The starting design was a helical minibinder of 73 residues, modelled against the UPF0102 protein THEYE_A1950 from Thermodesulfovibrio yellowstonii.

Target sequence: MARIELGKEGEKLAIDYLLTKGYKILEKNFRTPFGEIDIIAKDGNFIVIIEVKRRLSDKFGKPELSVNYTKQQKLKKLALYYISMLKKEYPVRFDVIAINDKKIEHIENAFF

Starting design: MKREFTAEEEAMAAHYGKLLGERFDERRARRVMRMLDRRDLEIILEYVEQNRDKFGGDIDIDGVIRLLRRVLQ

Predicted structure:
């Protein structure tokens, strides 16, 4: 219950941030039989695959912004699922939005 | 003999087997395969070899199999 609510809250904050930056939101919680993508958006001509990370800072460390290799590969596979349904080819970008309390850090082209 | 696939594996392999084999073109197929890791490609190959008859006649599944074998060797 609490974990689910925190995920939805983080995604809402990320969506509000992206709209403020002029992105078009294409999908929220895009689900496939083998995984899901937090947010799919459009920034200019780019289809942007966005992983939302929500952390509470501990007293002694920085929030982790990187996406591990296994998750990167899963997101690529899921992105392929999404773009295979489109009529037109678009360049694809993978971003991270990290939320620490209400502070948002947006890493464009976090991996590929 | 006959490999069993999880529901997730089957859904993934059926989808990408079809995507790779629709209007099969080796250059396009290689671009698609670059978005998939080796483990996924292995699962796809195992699935399509075992389930050839589940793909429609407009799907060049034999072309997909030949390319996957080449890529994974």
């Amino acid at each position: 219950m609490a974990r689910i609510e925190l995920g939805k809250e983080g995604e809402k904050l990320a969506i509000d941030y992206l709209l403020t930056k002029g992105y078009k939101i294409l999908e929220k919680n895009f689900r496939t039989p083998f995984g899901e993508i937090d947010i799919i958006a459009k920034d200019g001509n780019f289809i942007v695959i966005i992983e939302v990370k929500r952390r509470l800072s501990d007293k002694f460390g920085k929030p982790e912004l990187s996406v591990n290799y296994t998750k990167q590969q899963k997101l690529k596979k899921l992105a392929l699922y999404y773009i295979s349904m489109l009529k037109k080819e678009y360049p694809v970008r993978f971003d991270v939005i990290a939320i620490n309390d209400k502070k948002i850090e947006h890493i464009e082209n976090a991996f590929f | 003999m006959k490999r069993e696939f999880t529901a997730e594996e089957e859904a993934m392999a059926a989808h990408y087997g079809k995507l790779l084999g629709e209007r099969f073109d080796e250059r396009r197929a290689r671009r698609v395969m670059r978005m998939l890791d080796r483990r996924d490609l292995e699962i796809i190959l195992e699935y399509v070899e075992q389930n050839r008859d589940k793909f429609g006649g407009d799907i060049d599944i034999d072309g997909v199999i030949r390319l996957l074998r080449r890529v994974l060797q």

The binder's first helix lay across a target loop carrying Pro33 and Phe34 and a target helix carrying Lys77, Leu80, Tyr81 and Ser84. Its second helix and the following loop met that same target helix, reaching Gln73 and Lys76, while Asp40 in its third helix formed a salt bridge with target Lys77. Nothing was tested at the bench: all structures and effects on binding are computed predictions.

## Mutant 1: His15Glu and Leu36Asn

In the starting design, binder His15 rested against target Tyr81, and binder Leu36 against target Lys77 and Leu80. Replacing both was predicted to be very harmful. No reliable pose emerged, perhaps because a charge and a polar amide are costly to bury against these side chains.

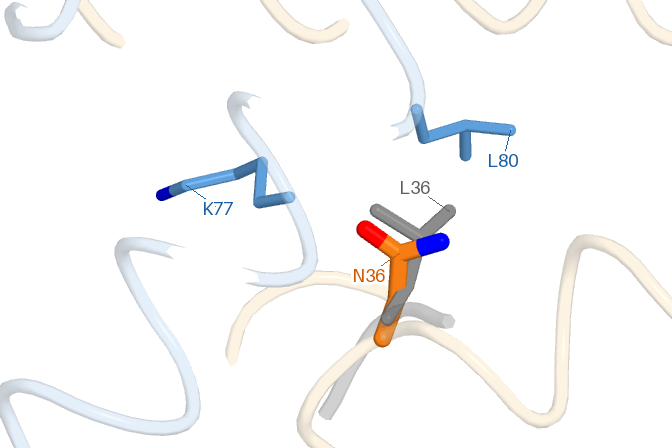
Leu36Asn is overlaid on the earlier pose near target Lys77 and Leu80, with the old side chain gray, the new one orange and target residues blue. The close-ups each come from a single predicted structure, whose polar contacts are dashed; a bond that most other predictions lack is treated as absent in the text.

## Mutant 2: Tyr16Phe and Leu36Ala

Binder Tyr16 touched target Phe34, Lys77, Leu80 and Tyr81 and hydrogen-bonded to the backbone of Lys77 and Tyr81; binder Leu36 met Lys77 and Leu80. Predicted affinity was far lower, and the binder's placement became uncertain. Phenylalanine lacks tyrosine's hydroxyl and alanine lacks most of leucine's bulk, so either loss could be responsible.

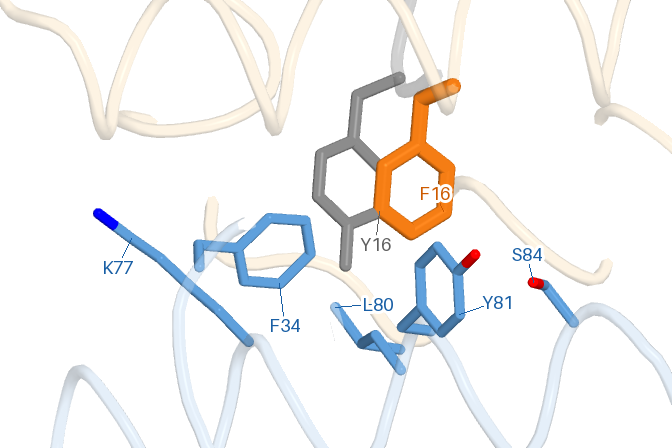
Tyr16Phe is shown among target Phe34, Lys77, Leu80 and Tyr81.

## Mutant 3: Glu8Tyr and Leu36Phe

Binder Glu8 lay against target Phe34, and binder Leu36 against target Lys77 and Leu80. Making both aromatic was predicted to weaken binding greatly. The complex could not be modelled convincingly. A rigid ring may fit poorly where leucine sat, though Glu8Tyr may also have contributed.

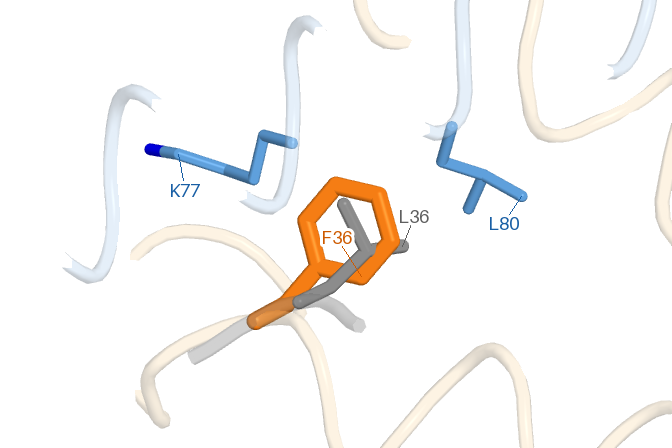
Leu36Phe is shown beside target Lys77 and Leu80.

## Mutant 4: His15Arg and Tyr16Gln

These mutations replaced neighbouring binder rings: His15, on target Tyr81, and Tyr16, which bridged the target's Phe34 loop and its helix. Predicted affinity decreased sharply, leaving no dependable pose. Flexible polar chains probably made poor substitutes for flat rings at this aromatic patch.

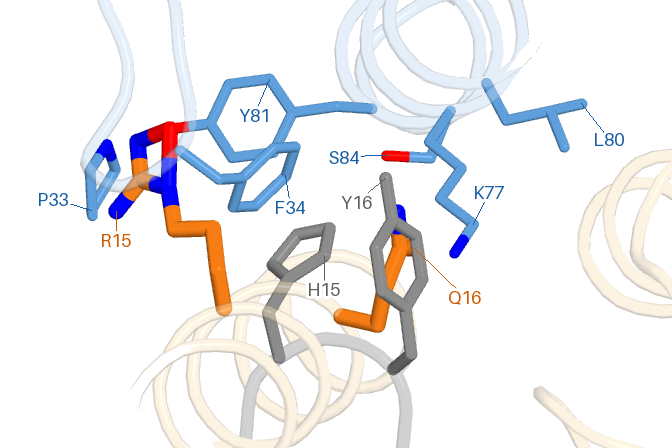
His15Arg and Tyr16Gln are shown near target Phe34, Lys77, Leu80 and Tyr81.

## Mutant 5: Leu19Tyr and Met35Gly

Binder Leu19 contacted target Leu80 and Ser84, while binder Met35 contacted target Lys76 and Leu80. The pair of mutations was predicted to be strongly harmful, and the binder found no clear position. Glycine removes the side chain and tends to destabilize helices, while tyrosine might crowd position 19.

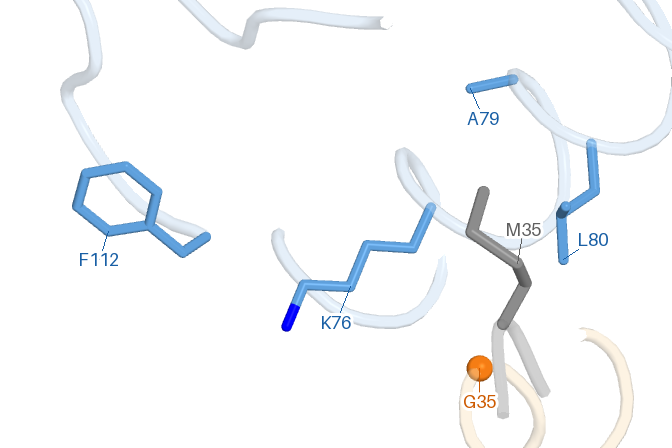
Met35Gly is shown near target Lys76, Ala79, Leu80 and Phe112.

## Mutant 6: His15Phe

This mutation changed only the binder ring that lay on target Tyr81. Predicted affinity was higher, and the mutant became the best design so far, with Phe15 carried forward.

Phe15 kept the contact with Tyr81, although binder Tyr16 no longer packed against that residue. Phenylalanine offers a larger, less polar face than histidine and is easier to strip of water, which probably suited an aromatic partner.

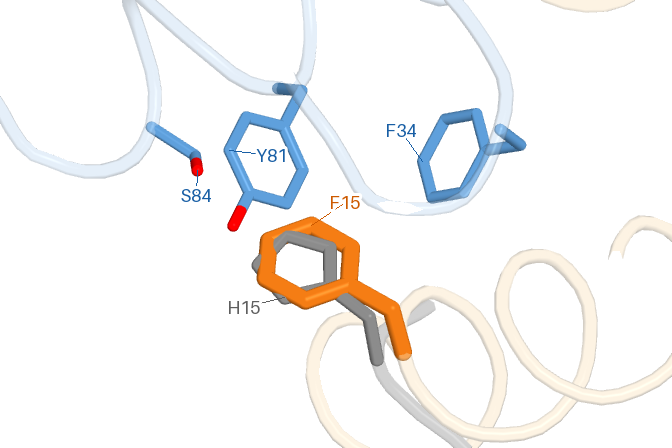
His15Phe is shown with target Phe34, Tyr81 and Ser84.

## Mutant 7: Leu36Ile

In the Phe15 design, binder Leu36 still sat against target Lys77 and Leu80. Exchanging it for its isomer was predicted to weaken binding severely, and no trustworthy pose remained. Isoleucine is about as hydrophobic but branches closer to the backbone. This suggests that the loop position needs leucine's particular shape, which would also fit the earlier mutants with Asn, Ala or Phe there.

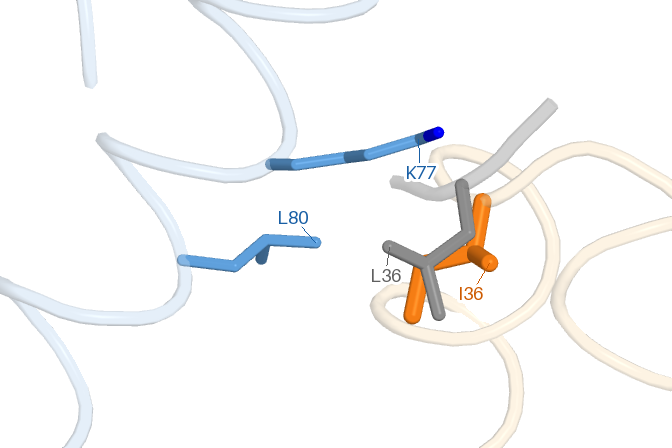
Leu36Ile is shown against target Lys77 and Leu80.

## Mutant 8: Leu19Gln

Binder Leu19 rested on target Ser84 in the best design so far. With glutamine in its place, predicted affinity was much lower. Gln19 only grazed Ser84. That small change in contact hardly explains so large an effect; leucine may also have supported the binder's own helix packing.

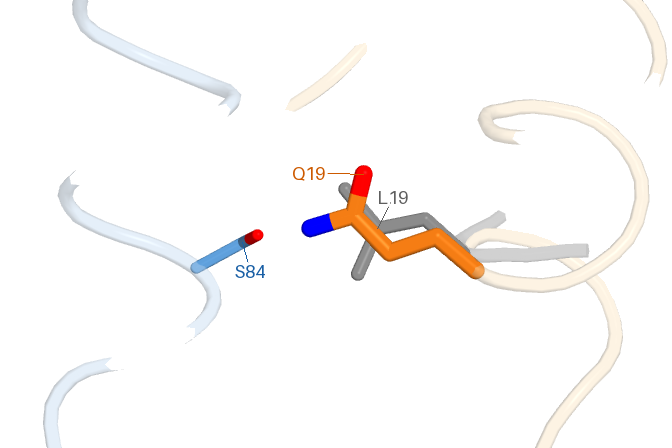
Leu19Gln is shown next to target Ser84.

## Mutant 9: Met12Phe and Leu36Asp

Binder Met12 touched target Phe34, and binder Leu36 touched target Lys77 and Leu80. Together the mutations were predicted to be highly harmful, with no credible docking. Aspartate might pair with lysine, but would presumably fill leucine's space poorly. The effect of Met12Phe could not be separated out.

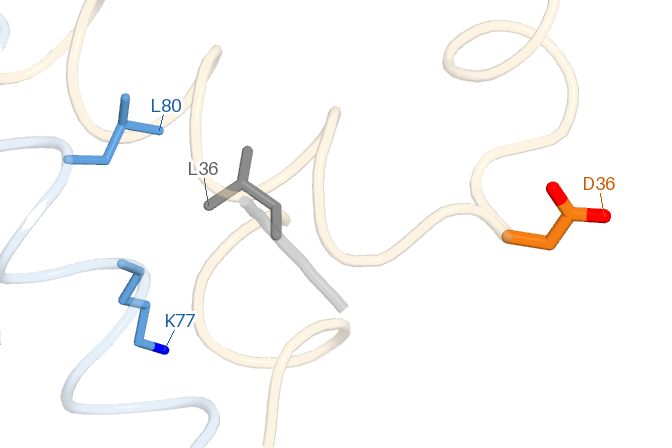
Leu36Asp is overlaid on the earlier pose beside target Lys77 and Leu80.

## Mutant 10: Tyr16Asn and Val32Trp

Binder Tyr16 now packed against target Phe34 and Leu80 and retained its hydrogen bonds to the target backbone. Binder Val32 also touched Leu80. Predicted affinity decreased steeply when both were replaced, and the pose was unresolved. Asparagine was probably too short to stand in for tyrosine, and tryptophan may have been too bulky for valine's place.

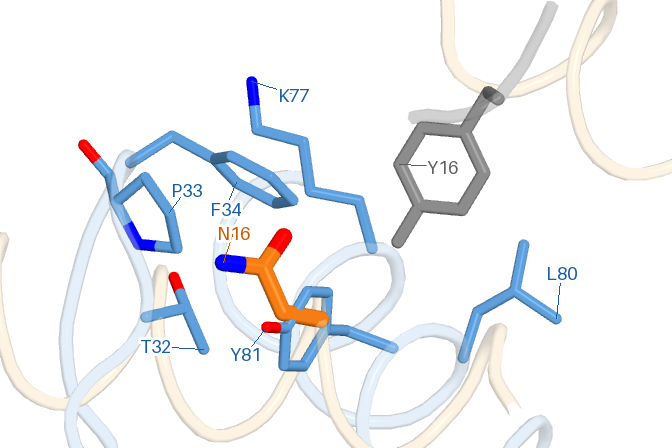
Tyr16Asn is overlaid on the earlier pose near target Phe34, Lys77, Leu80 and Tyr81.

## Mutant 11: Val32Lys

Here binder Val32, which leaned on target Leu80, was changed by itself. The mutation was predicted to weaken binding drastically, and the modelled arrangement was unreliable. A long, charged side chain likely conflicted with a spot suited to a compact hydrophobic one.

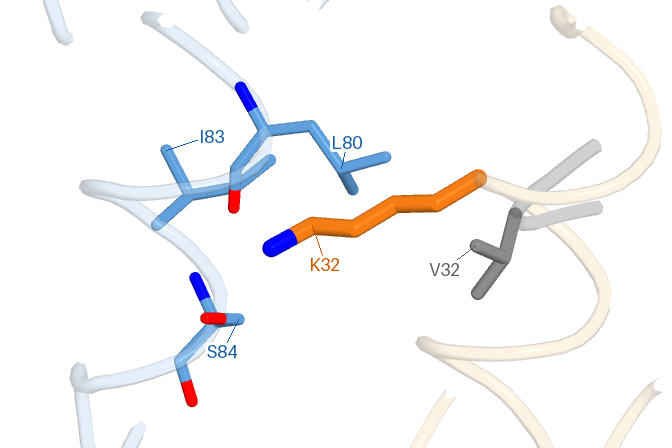
Val32Lys is overlaid on the earlier pose near target Leu80, Ile83 and Ser84.

## Mutant 12: Glu8Lys and Phe15His

This mutant reversed the charge of binder Glu8, which lay on target Phe34, and restored histidine in place of binder Phe15, on target Tyr81. Predicted affinity was lower, so Phe15 and Glu8 stayed.

Both new residues kept those partners. Binder Tyr16 regained its packing on Tyr81, and binder Arg31 formed a salt bridge with target Glu89, so added contacts did not guarantee a better prediction. Undoing His15Phe plausibly contributed to the decline, while the role of Lys8 remained unclear.

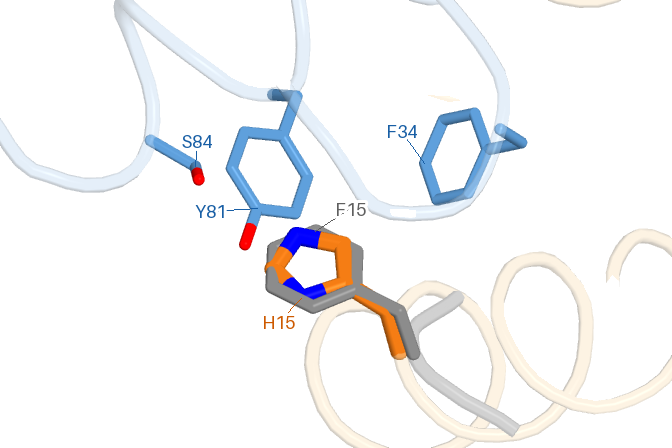
Phe15His is shown with target Phe34, Tyr81 and Ser84.

## Mutant 13: Tyr16Trp and Val32Lys

Binder Tyr16 and Val32 shared target Leu80, with Tyr16 also reaching Phe34 and the target backbone. Changing both was predicted to be very harmful, and no convincing complex formed. Val32Lys alone had already had that effect, so this mutant said little about tryptophan at position 16.

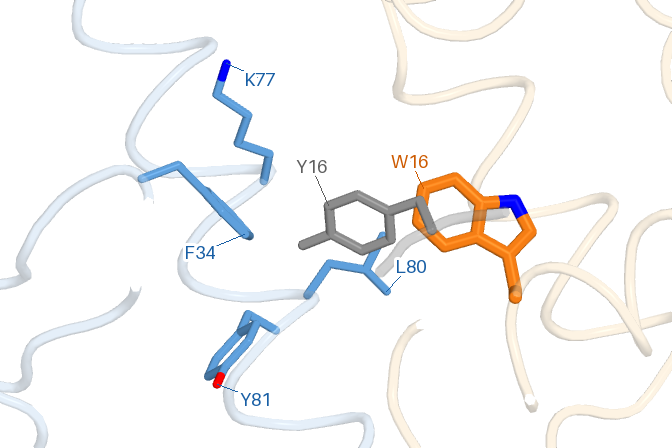
Tyr16Trp is overlaid on the earlier pose among target Phe34, Lys77, Leu80 and Tyr81.

## Mutant 14: Met12Leu and Phe15Asp

Binder Met12 and Phe15 covered the target's Phe34 and Tyr81 rings, respectively. Predicted affinity for the double mutant was far lower, and its position on the target was undetermined. Aspartate put a small charged group where a nonpolar ring had been favoured, a plausible cause, though leucine might also have fitted less well than methionine.

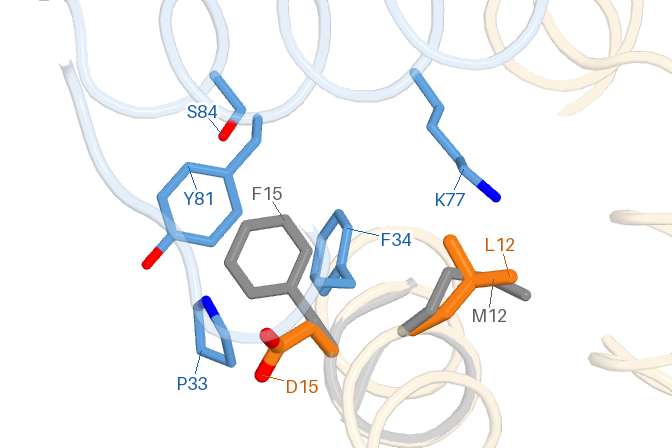
Met12Leu and Phe15Asp are overlaid on the earlier pose near target Pro33, Phe34 and Tyr81.

## Mutant 15: Tyr16Phe and Asp40Tyr

Binder Tyr16 hydrogen-bonded to the backbone of target Lys77 and Tyr81, while binder Asp40 paired with the charge of Lys77. Predicted affinity decreased greatly, with no well-defined pose. Removing both the hydroxyl and the carboxylate probably cost the binder its polar anchors around Lys77, but their separate shares were unknown.

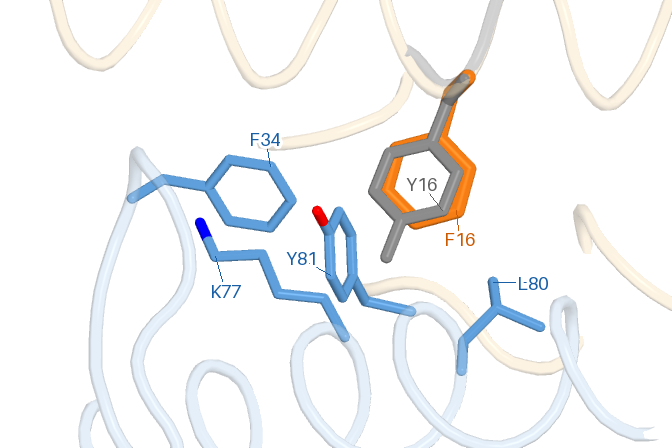
Tyr16Phe is overlaid on the earlier pose among target Phe34, Lys77, Leu80 and Tyr81.

## Mutant 16: Glu9Gln and Met35Tyr

Binder Glu9 had no persistent contact with the target, and binder Met35 touched only target Leu80 in the best design so far. These mutations were predicted to strengthen binding greatly, and both were kept.

Gln9 also lacked a lasting target contact. Tyr35 packed against target Lys76, Leu80, Ile83, Val92 and Phe112, and its backbone hydrogen-bonded to that of Lys77. Binder Tyr16 recovered its packing on target Tyr81, and binder Arg31 formed a salt bridge with target Glu89. The large ring seems to have filled a mostly hydrophobic patch that methionine left unused. Neither mutation was tried alone, however, so the gain belonged to the pair.

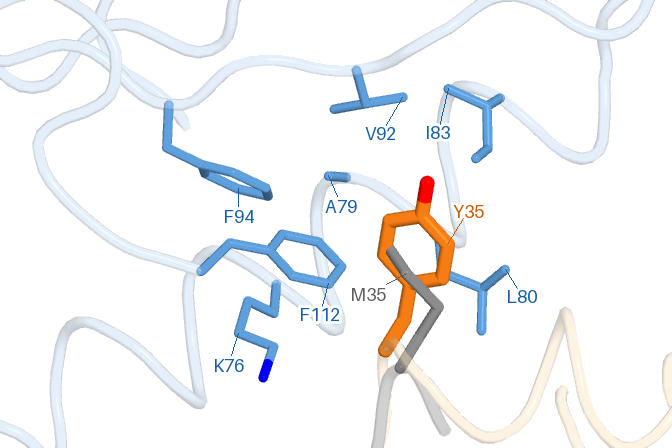
Met35Tyr is shown among target Lys76, Leu80, Ile83, Val92 and Phe112.

## The final design

Mutant 16 was the best overall, carrying Glu9Gln, His15Phe and Met35Tyr. Its predicted affinity was far higher than that of the starting design, and its interface was modelled with confidence.

Final design: MKREFTAEQEAMAAFYGKLLGERFDERRARRVMRYLDRRDLEIILEYVEQNRDKFGGDIDIDGVIRLLRRVLQ

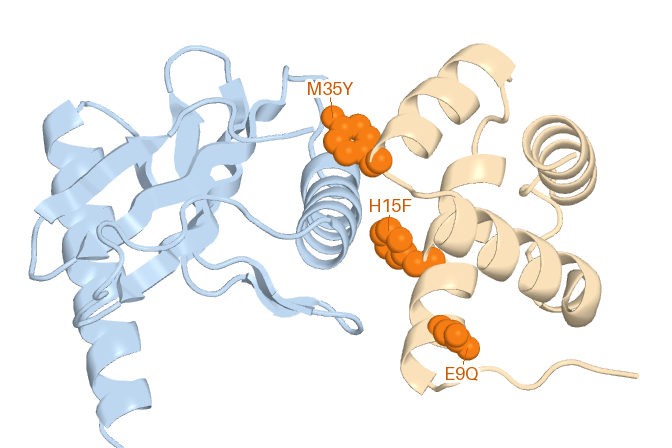
The final complex shows the target in pale blue, the binder in pale orange and side chains that differ from the start as orange spheres.

The predictions favoured a hydrophobic cluster around target Leu80, built from binder Tyr16, Leu19, Val32, Tyr35 and Leu36. Single mutations supported leucine at 19 and 36, compact valine at 32, and phenylalanine over histidine at 15, facing target Tyr81. The best design also placed a large aromatic side chain at 35, reaching target Ile83, Val92 and Phe112, though this came together with Gln9.

Polar contacts accompanied that packing: binder Tyr16 bonded to the target backbone, Asp40 paired with target Lys77, and Arg31 with target Glu89. Binder Glu8 and Met12 covered target Phe34. Keeping these is the cautious choice, since none was changed alone.

The predictions argued most directly against a polar or charged replacement at binder positions 19 and 32, and against even a subtle change of shape at 36. With less certainty, they also disfavoured a charge at 15, glycine at 35 and any replacement of Tyr16.